The target is the bacterial colanic acid biosynthesis acetyltransferase WcaF.

Target sequence: MIDFSRFRNPEFHRGAPRWKEVLWWIVRSLLFAPWFPLPSSMKVAVLRVFGAKVGRKVVIRSRVNITFPWRLEIGDHVWIGDDVFILSLDRVKIGSHVCISQGAFFCTGSHDHRKDTFDLITAPISIGDRSWVAARAFIGPGVTAGPDVVIGAGAVVVRDVPEGMAAYGSPARLRPAR

Starting minibinder sequence: MSDDDDLSEEEKENLKRAERIEKRLKKLGDKEALEFFQDMTEHTGPRPFLLDFMEEQVEFLESQ

This is the structural model for those sequences.
């Protein structure tokens, strides 16, 4: 029996003062949510102001949603496609020369249904260099994928994807990327 | 015939794919996508699936 009077989030920290989080929500709604394109250089600059580490030559398309930019790291030469959702409740690290197609979802959070407190569990996500995360792929909490991996369109990845492998299907199965 | 020995059949096809991608990006007028593709191919060469990725993006952009 779950006792909601005992519900807790003991290991979860938002990682910033409340005012910074509120300010980010406003900025996100104005600069990242619009359907019309805005320059990637503007989006990158704003992310850096809010604590993200972002390399050179990063393209961020429209309607990209990032929960906590202070937990985001992106290398050089990265494409983040339209409607990508980076639920950075924990660290999300994207390497260099990475292509992320439209609608991909990086999900760092889940709840521990095994405890009566139903605690929020977060785990980091890492995508290695020279990898492709194809359209509408789902990457679950704690996944390390890469380098040199392909995550197929619509794949549901809930386990690590070793270097040189491709992940397809729901749940994803692995094969050499070739 | 000696010129064919300089490039594999796969390499020749990839160059043609890259040319088609560039033409389509120019027609779309998406400078950001064009620059990204050119930068990626110039400094690191075509990586596994870069051409597939860019073809996917061009098709997506063309469909609006």
């Amino acid at each position: 029996m779950i006792d909601f009077s005992r519900f807790r989030n003991p290991e979860f920290h938002r990682g910033a003062p409340r005012w910074k989080e509120v300010l980010w929500w406003i900025v996100r709604s104005l600069l990242f949510a619009p359907w019309f394109p805005l320059p990637s250089s503007m989006k990158v600059a704003v992310l850096r102001v809010f604590g993200a580490k972002v390399g050179r030559k990063v393209v961020i398309r429209s309607r990209v949603n990032i929960t906590f930019p202070w937990r985001l790291e992106i290398g050089d030469h990265v494409w983040i496609g339209d409607d990508v959702f980076i639920l950075s409740l924990d660290r999300v690290k994207i390497g260099s020369h990475v292509c992320i197609s439209q609608g991909a979802f990086f999900c760092t959070g889940s709840h521990d249904h095994r405890k009566d407190t139903f605690d929020l569990i977060t785990a980091p996500i890492s995508i290695g260099d020279r990898s492709w995360v194809a359209a509408r792929a789902f990457i679950g909490p704690g996944v390390t994928a890469g380098p040199d991996v392909v995550i197929g369109a619509g794949a549901v990845v809930v386990r690590d994807v070793p270097e040189g492998m491709a992940a397809y299907g729901s749940p994803a199965r692995l094969r050499p990327a070739r | 015939m000696s010129d064919d020995d300089d490039l594999s059949e796969e390499e020749k096809e990839n160059l043609k794919r890259a040319e088609r991608i560039e033409k389509r990006l120019k027609k779309l007028g998406d400078k950001e996508a064009l620059e990204f593709f050119q930068d990626m191919t110039e400094h690191t060469g075509p990586r596994p699936f870069l051409l597939d990725f860019m073809e996917e993006q061009v098709e997506f952009l063309e469909s609006q």

Every structure and outcome here is a computed view of the interface, not a laboratory result.

## Trial 1: F49W

Binder F49, in helix 3, rests against target W132 and V150. Introduced into the binder, F49W improves predicted affinity and is carried forward in the parent, the best design so far. The tryptophan keeps target W132 and trades V150 for C99, R130 and S131, so it may fit this patch better than phenylalanine.

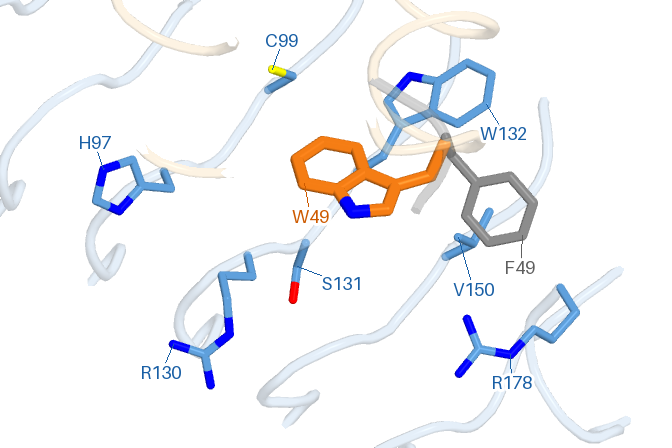
F49W near target C99, R130 and W132, with the old side chain gray, the new one orange and target residues blue. In every panel, a dashed line is a polar contact in that particular model; the text counts only contacts that most of the models share.

## Trial 2: W49N

The parent's W49 spans target C99, R130, S131 and W132. As a result of W49N, predicted affinity is neither gained nor lost, and W49 stays. Asparagine only grazes target W132 and V150, and binder F36 loses target H77. The contacts do not explain why this costs so little.

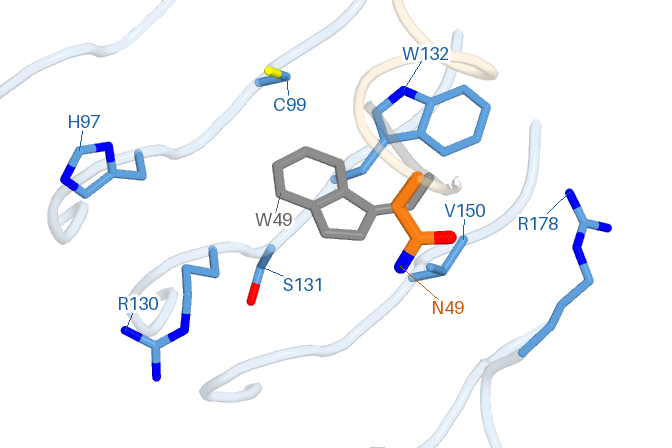
W49N beside target C99, W132 and V150.

## Trial 3: A33L/F36Y/F60R

In helix 2, A33 touches target W79, and F36 lies among target V59, H77, V78, W79 and C99. F60, in helix 3, meets target D82 and Q102. In the A33L/F36Y/F60R variant, the modelled interaction is greatly weakened. No reliable placement emerges. Crowding near target W79 is plausible, but no single mutation can be blamed.

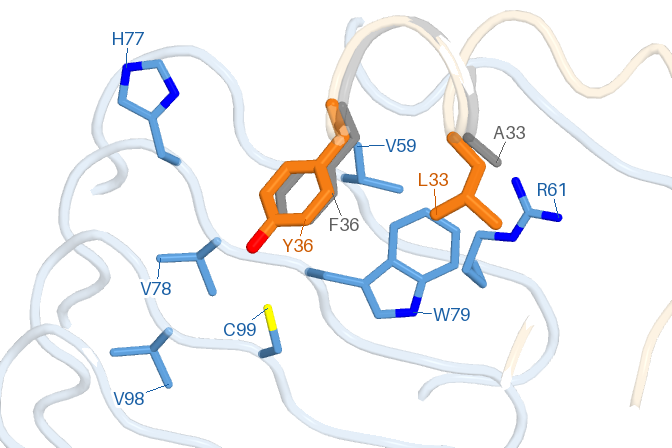
F36Y and A33L laid onto the parent's pose, near target V59, H77 and W79.

## Trial 4: F53N

Binder F53, in helix 3, nestles against target W79, C99 and W132. Placed in the parent, F53N shifts predicted binding very unfavorably. Asparagine still touches target C99 and W132 and hydrogen-bonds to S101 and W132, but loses W79. The polar bonds apparently cannot replace a ring between the tryptophans.

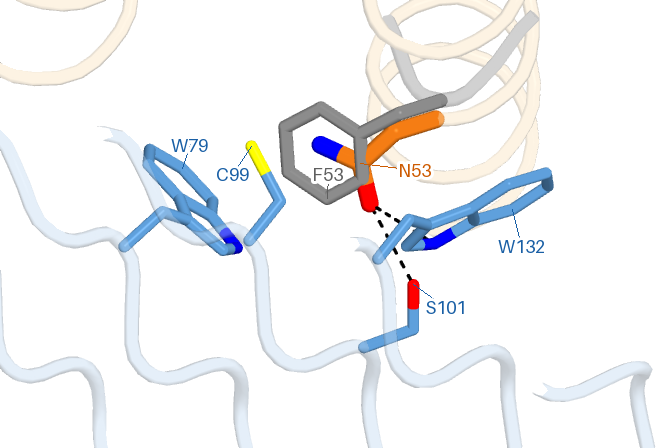
F53N among target W79, C99, S101 and W132.

## Trial 5: F60A

Late in helix 3, F60 leans on target D82 and Q102. Introducing F60A conserves predicted affinity, and the parent is unchanged. Alanine makes no lasting contact, while binder W49 picks up target V150. Phenylalanine probably contributes little against these polar neighbors.

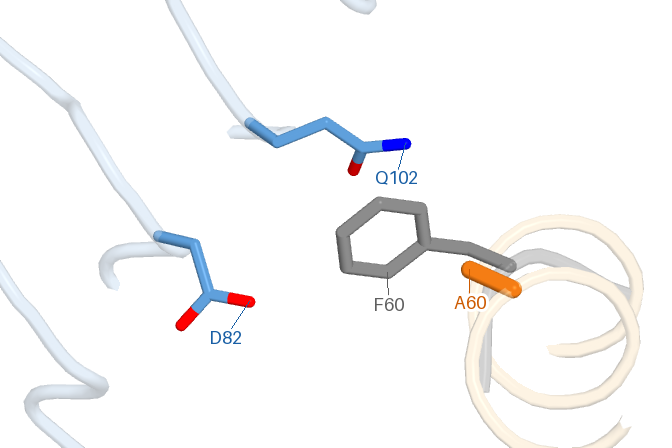
F60A beside target D82 and Q102.

## Trial 6: H43F/E56Q/Q57S

H43, in helix 2, touches target H77 and H97. In helix 3, E56 hydrogen-bonds to target S101, while Q57 touches target W79 and hydrogen-bonds to Q102. With H43F/E56Q/Q57S, expected affinity is neither gained nor lost, so the parent stands.

F43 keeps target H97, Q56 moves against target W132, and S57 has no steady partner. Binder F37 gains target W79. Either the lost contacts matter little or the new ones compensate.

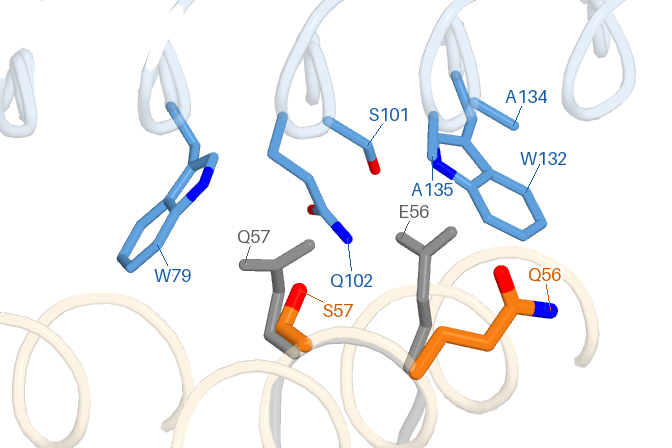
E56Q and Q57S near target W79, S101, Q102 and W132.

## Trial 7: E32S/D39N/F53Y

In helix 2, E32 hydrogen-bonds to target S40, touches V59 and forms a salt bridge with R61, while binder D39 pairs with target K57. F53 contacts target W79, C99 and W132. In the E32S/D39N/F53Y variant, the predicted interaction is much weaker. The binder's position becomes uncertain. Removing the negative charges could be responsible, as could adding a hydroxyl to a largely nonpolar site.

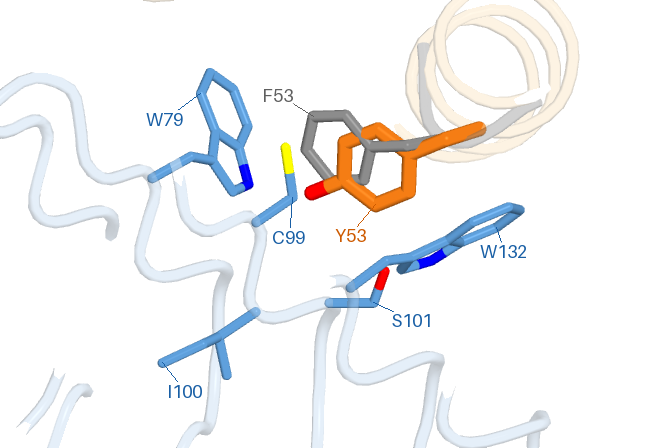
F53Y near target W79, C99 and W132.

## Trial 8: F53I

This mutation puts a branched aliphatic side chain where the F53 ring meets target W79, C99 and W132. In the parent, F53I shifts computed binding sharply for the worse. Like asparagine, isoleucine loses target W79, although binder F37 and Q57 make new contacts there. Binder T44 also loses target H97, and W49 loses target C99 and R130. Hydrophobicity alone seems insufficient without the ring's shape and reach.

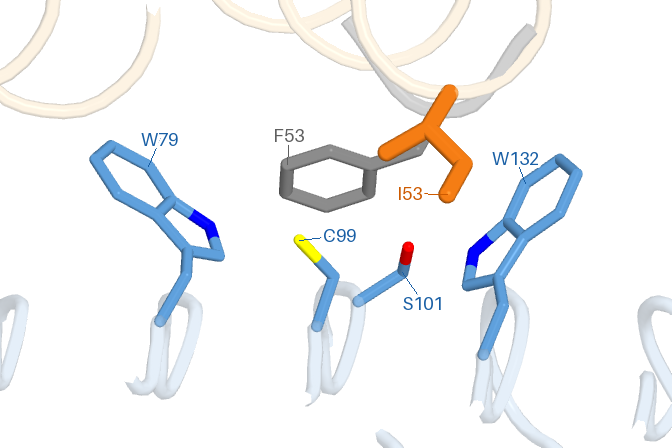
F53I among target W79, C99 and W132.

## Trial 9: T44I/F60Y/L61I

T44, in helix 2, touches target H97. In helix 3, F60 meets target D82 and Q102, and L61 brushes target R61. Introduced together, T44I/F60Y/L61I improve predicted affinity, and this variant becomes the parent.

I44 keeps target H97 and reaches R130, Y60 adds a hydrogen bond to target D82, and I61 remains marginal. Binder W49 gains target V150. The extra packing and the tyrosine hydroxyl, a suitable donor for a carboxylate, may both help, but neither is tested alone.

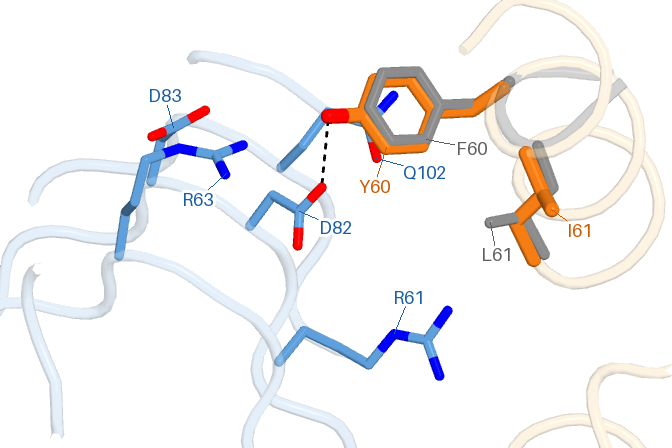
F60Y and L61I near target R61, D82 and Q102.

## Trial 10: A33S

The methyl group of binder A33 sits against target W79. As a result of A33S, predicted affinity is essentially unchanged, and alanine stays. Serine keeps the same contact, probably because it is nearly as small.

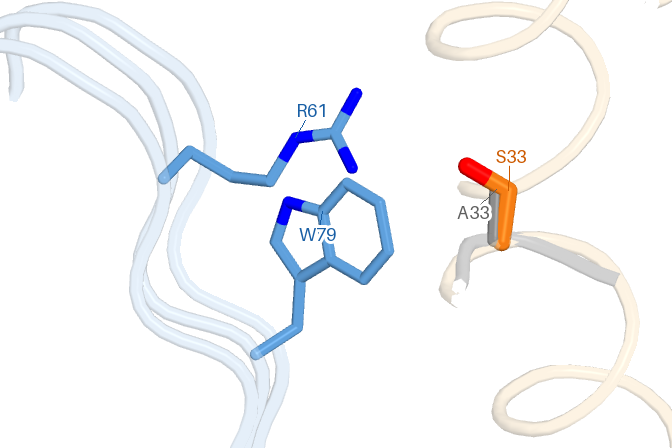
A33S beside target R61 and W79.

## Trial 11: D30P/M40L/R47K

Loop residue D30 forms a salt bridge with target R61, and M40, in helix 2, touches target H97. R47, in the next loop, pairs with target D148 but lies near the like-charged target R130. In the D30P/M40L/R47K variant, the modelled interaction is severely weakened. No dependable arrangement is found. Proline removes a charge and may distort the approach to helix 2, though the other mutations could also contribute.

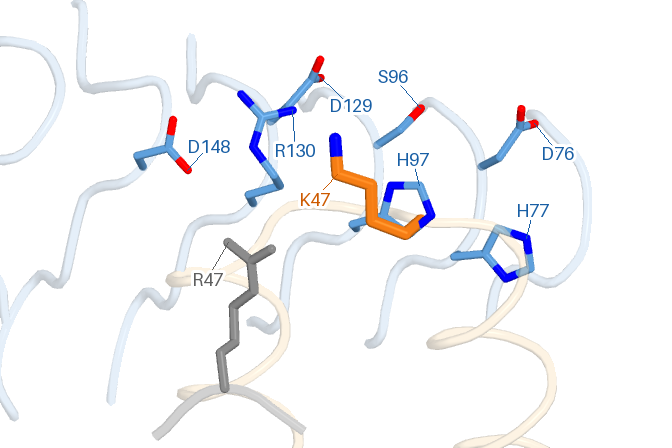
R47K laid onto the parent's pose, near target H97, R130 and D148.

## Trial 12: A33I

Isoleucine replaces the binder alanine facing target W79. Placed in the parent, A33I shifts predicted binding very unfavorably. The binder cannot be positioned with confidence. Since serine is tolerated, the likely problem is too little room for a bulky side chain.

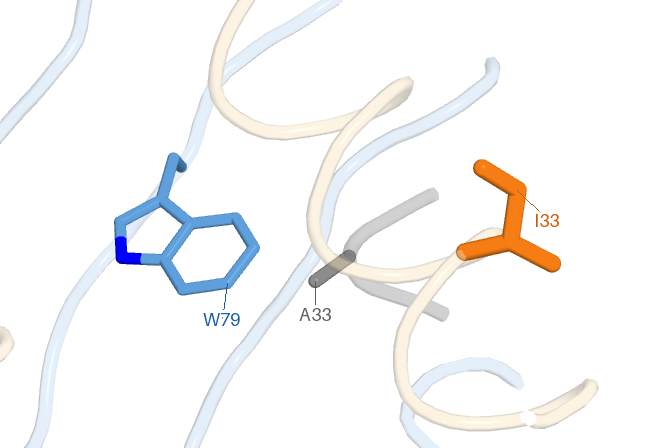
A33I laid onto the parent's pose, beside target W79.

## Trial 13: A33F

Here an aromatic ring replaces the same methyl group next to target W79. Introduced into the binder, A33F badly compromises predicted affinity. Again the complex has no clear geometry. Rings can stack with tryptophan, but helix 2 seems to pass too close for that. The same size limit could account for the variant containing A33L.

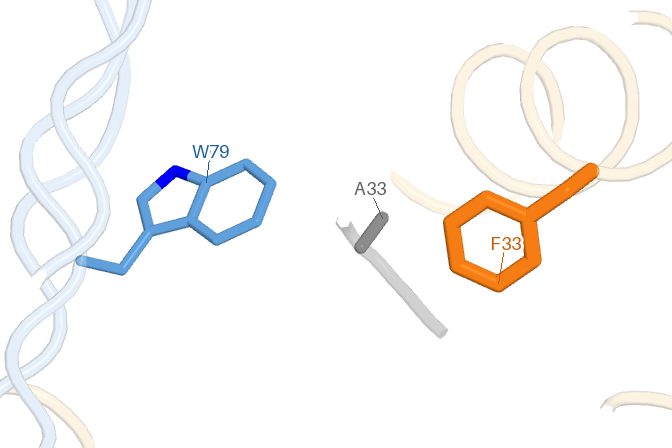
A33F laid onto the parent's pose, beside target W79.

## Trial 14: E32D/I44F/W49G

E32 engages target S40, V59 and R61, and I44 touches target H97 and R130. W49 covers target C99, R130, S131, W132 and V150. As a result of E32D/I44F/W49G, much predicted affinity is lost.

The binder shifts: D32 pairs with target K57, F44 occupies much of the tryptophan's former patch, and G49 only skims target W132. Binder D30 and D39 lose their salt bridges. The shorter acid, the added ring or glycine's flexibility in a helix could each drive this rearrangement.

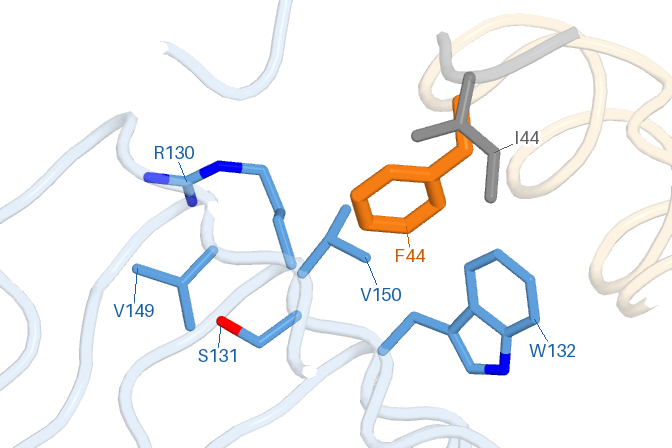
I44F near target R130, W132 and V150, with the parent laid onto the new pose.

## Trial 15: E56K

Binder E56 hydrogen-bonds to target S101, and this mutation reverses its charge. In the E56K variant, the predicted interaction is preserved, and the parent is kept. Lysine lies against target W132, while binder W49 loses target V150. Neither the negative charge nor the hydrogen bond appears essential.

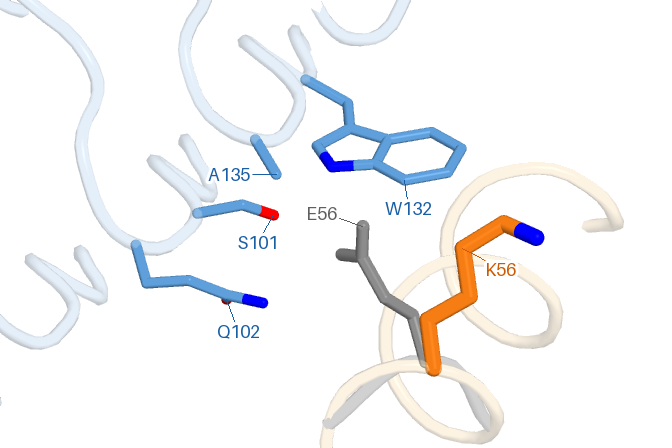
E56K near target S101 and W132.

## Trial 16: D39F/M40A/F53Y

D39 pairs with target K57, M40 touches target H97, and F53 contacts target W79, C99 and W132. Placed in the parent, D39F/M40A/F53Y shifts expected binding strongly for the worse.

F39 takes the site that binder F36 holds in the parent, A40 scarcely reaches target C99, and Y53 retains only target W132. Helix 2 may have slipped along the surface. As in trial 7, removing D39 and adding Y53 come together, so their effects cannot be separated.

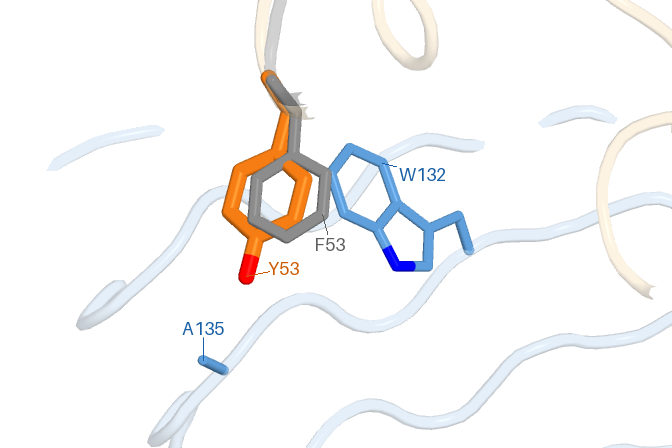
F53Y near target W132 and A135, with the parent laid onto the new pose.

## Trial 17: E56Q

An amide of similar size replaces the binder acid that hydrogen-bonds to target S101. Introduced alone, E56Q conserves predicted affinity, and the parent stands. Like lysine, glutamine settles against target W132, suggesting that this position accepts long polar side chains regardless of charge.

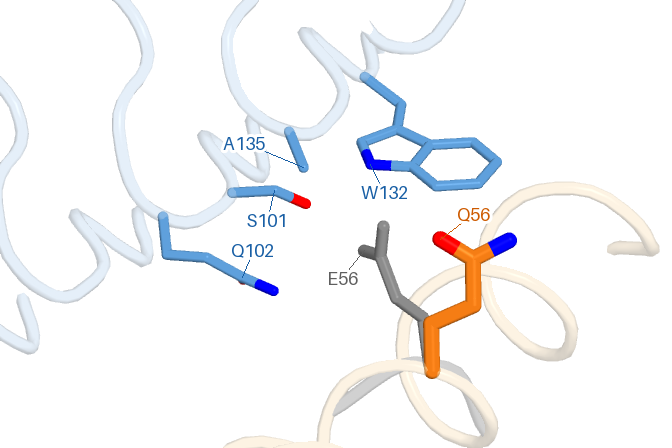
E56Q near target S101 and W132.

## The final design and what the target favors

The best design comes from trial 9 and carries T44I/W49 together with Y60 and I61, making it the T44I/F49W/F60Y/L61I variant of the start. It is predicted to bind better than the starting design, with a confidently modelled interface.

Final sequence: MSDDDDLSEEEKENLKRAERIEKRLKKLGDKEALEFFQDMTEHIGPRPWLLDFMEEQVEYIESQ

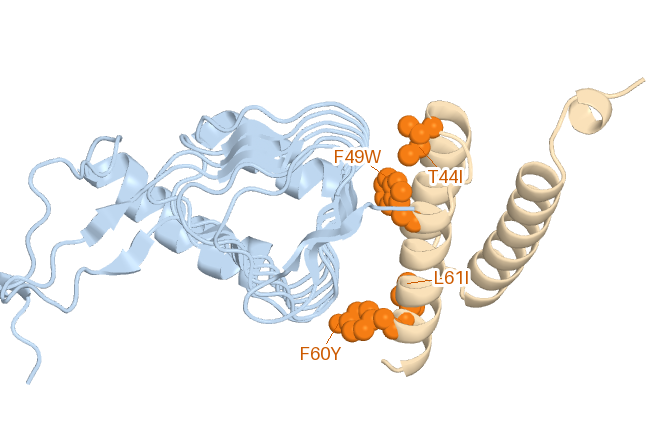
The final complex, with the target pale blue, the binder pale orange and the T44I/F49W/F60Y/L61I side chains as orange spheres.

The predictions favor an aromatic core, with binder F36 and F53 against target W79 and C99, and F53 also reaching target W132. Phenylalanine is clearly preferred to asparagine or isoleucine at 53, whereas F36 is never tested alone. Binder position 33 needs a small residue, alanine or serine.

Around this core, tryptophan is favored over phenylalanine at binder position 49, although asparagine does about as well as tryptophan. I44, Y60 and I61 are favored as a group. Position 56 is permissive, and 60 tolerates losing its phenylalanine ring.

Binder D30, E32 and D39 complement target R61 and K57. Every variant altering them is predicted to bind far worse, though always with other mutations present. The predictions therefore favor keeping these acids, and argue most directly against adding bulk at 33 or giving up the ring at 53.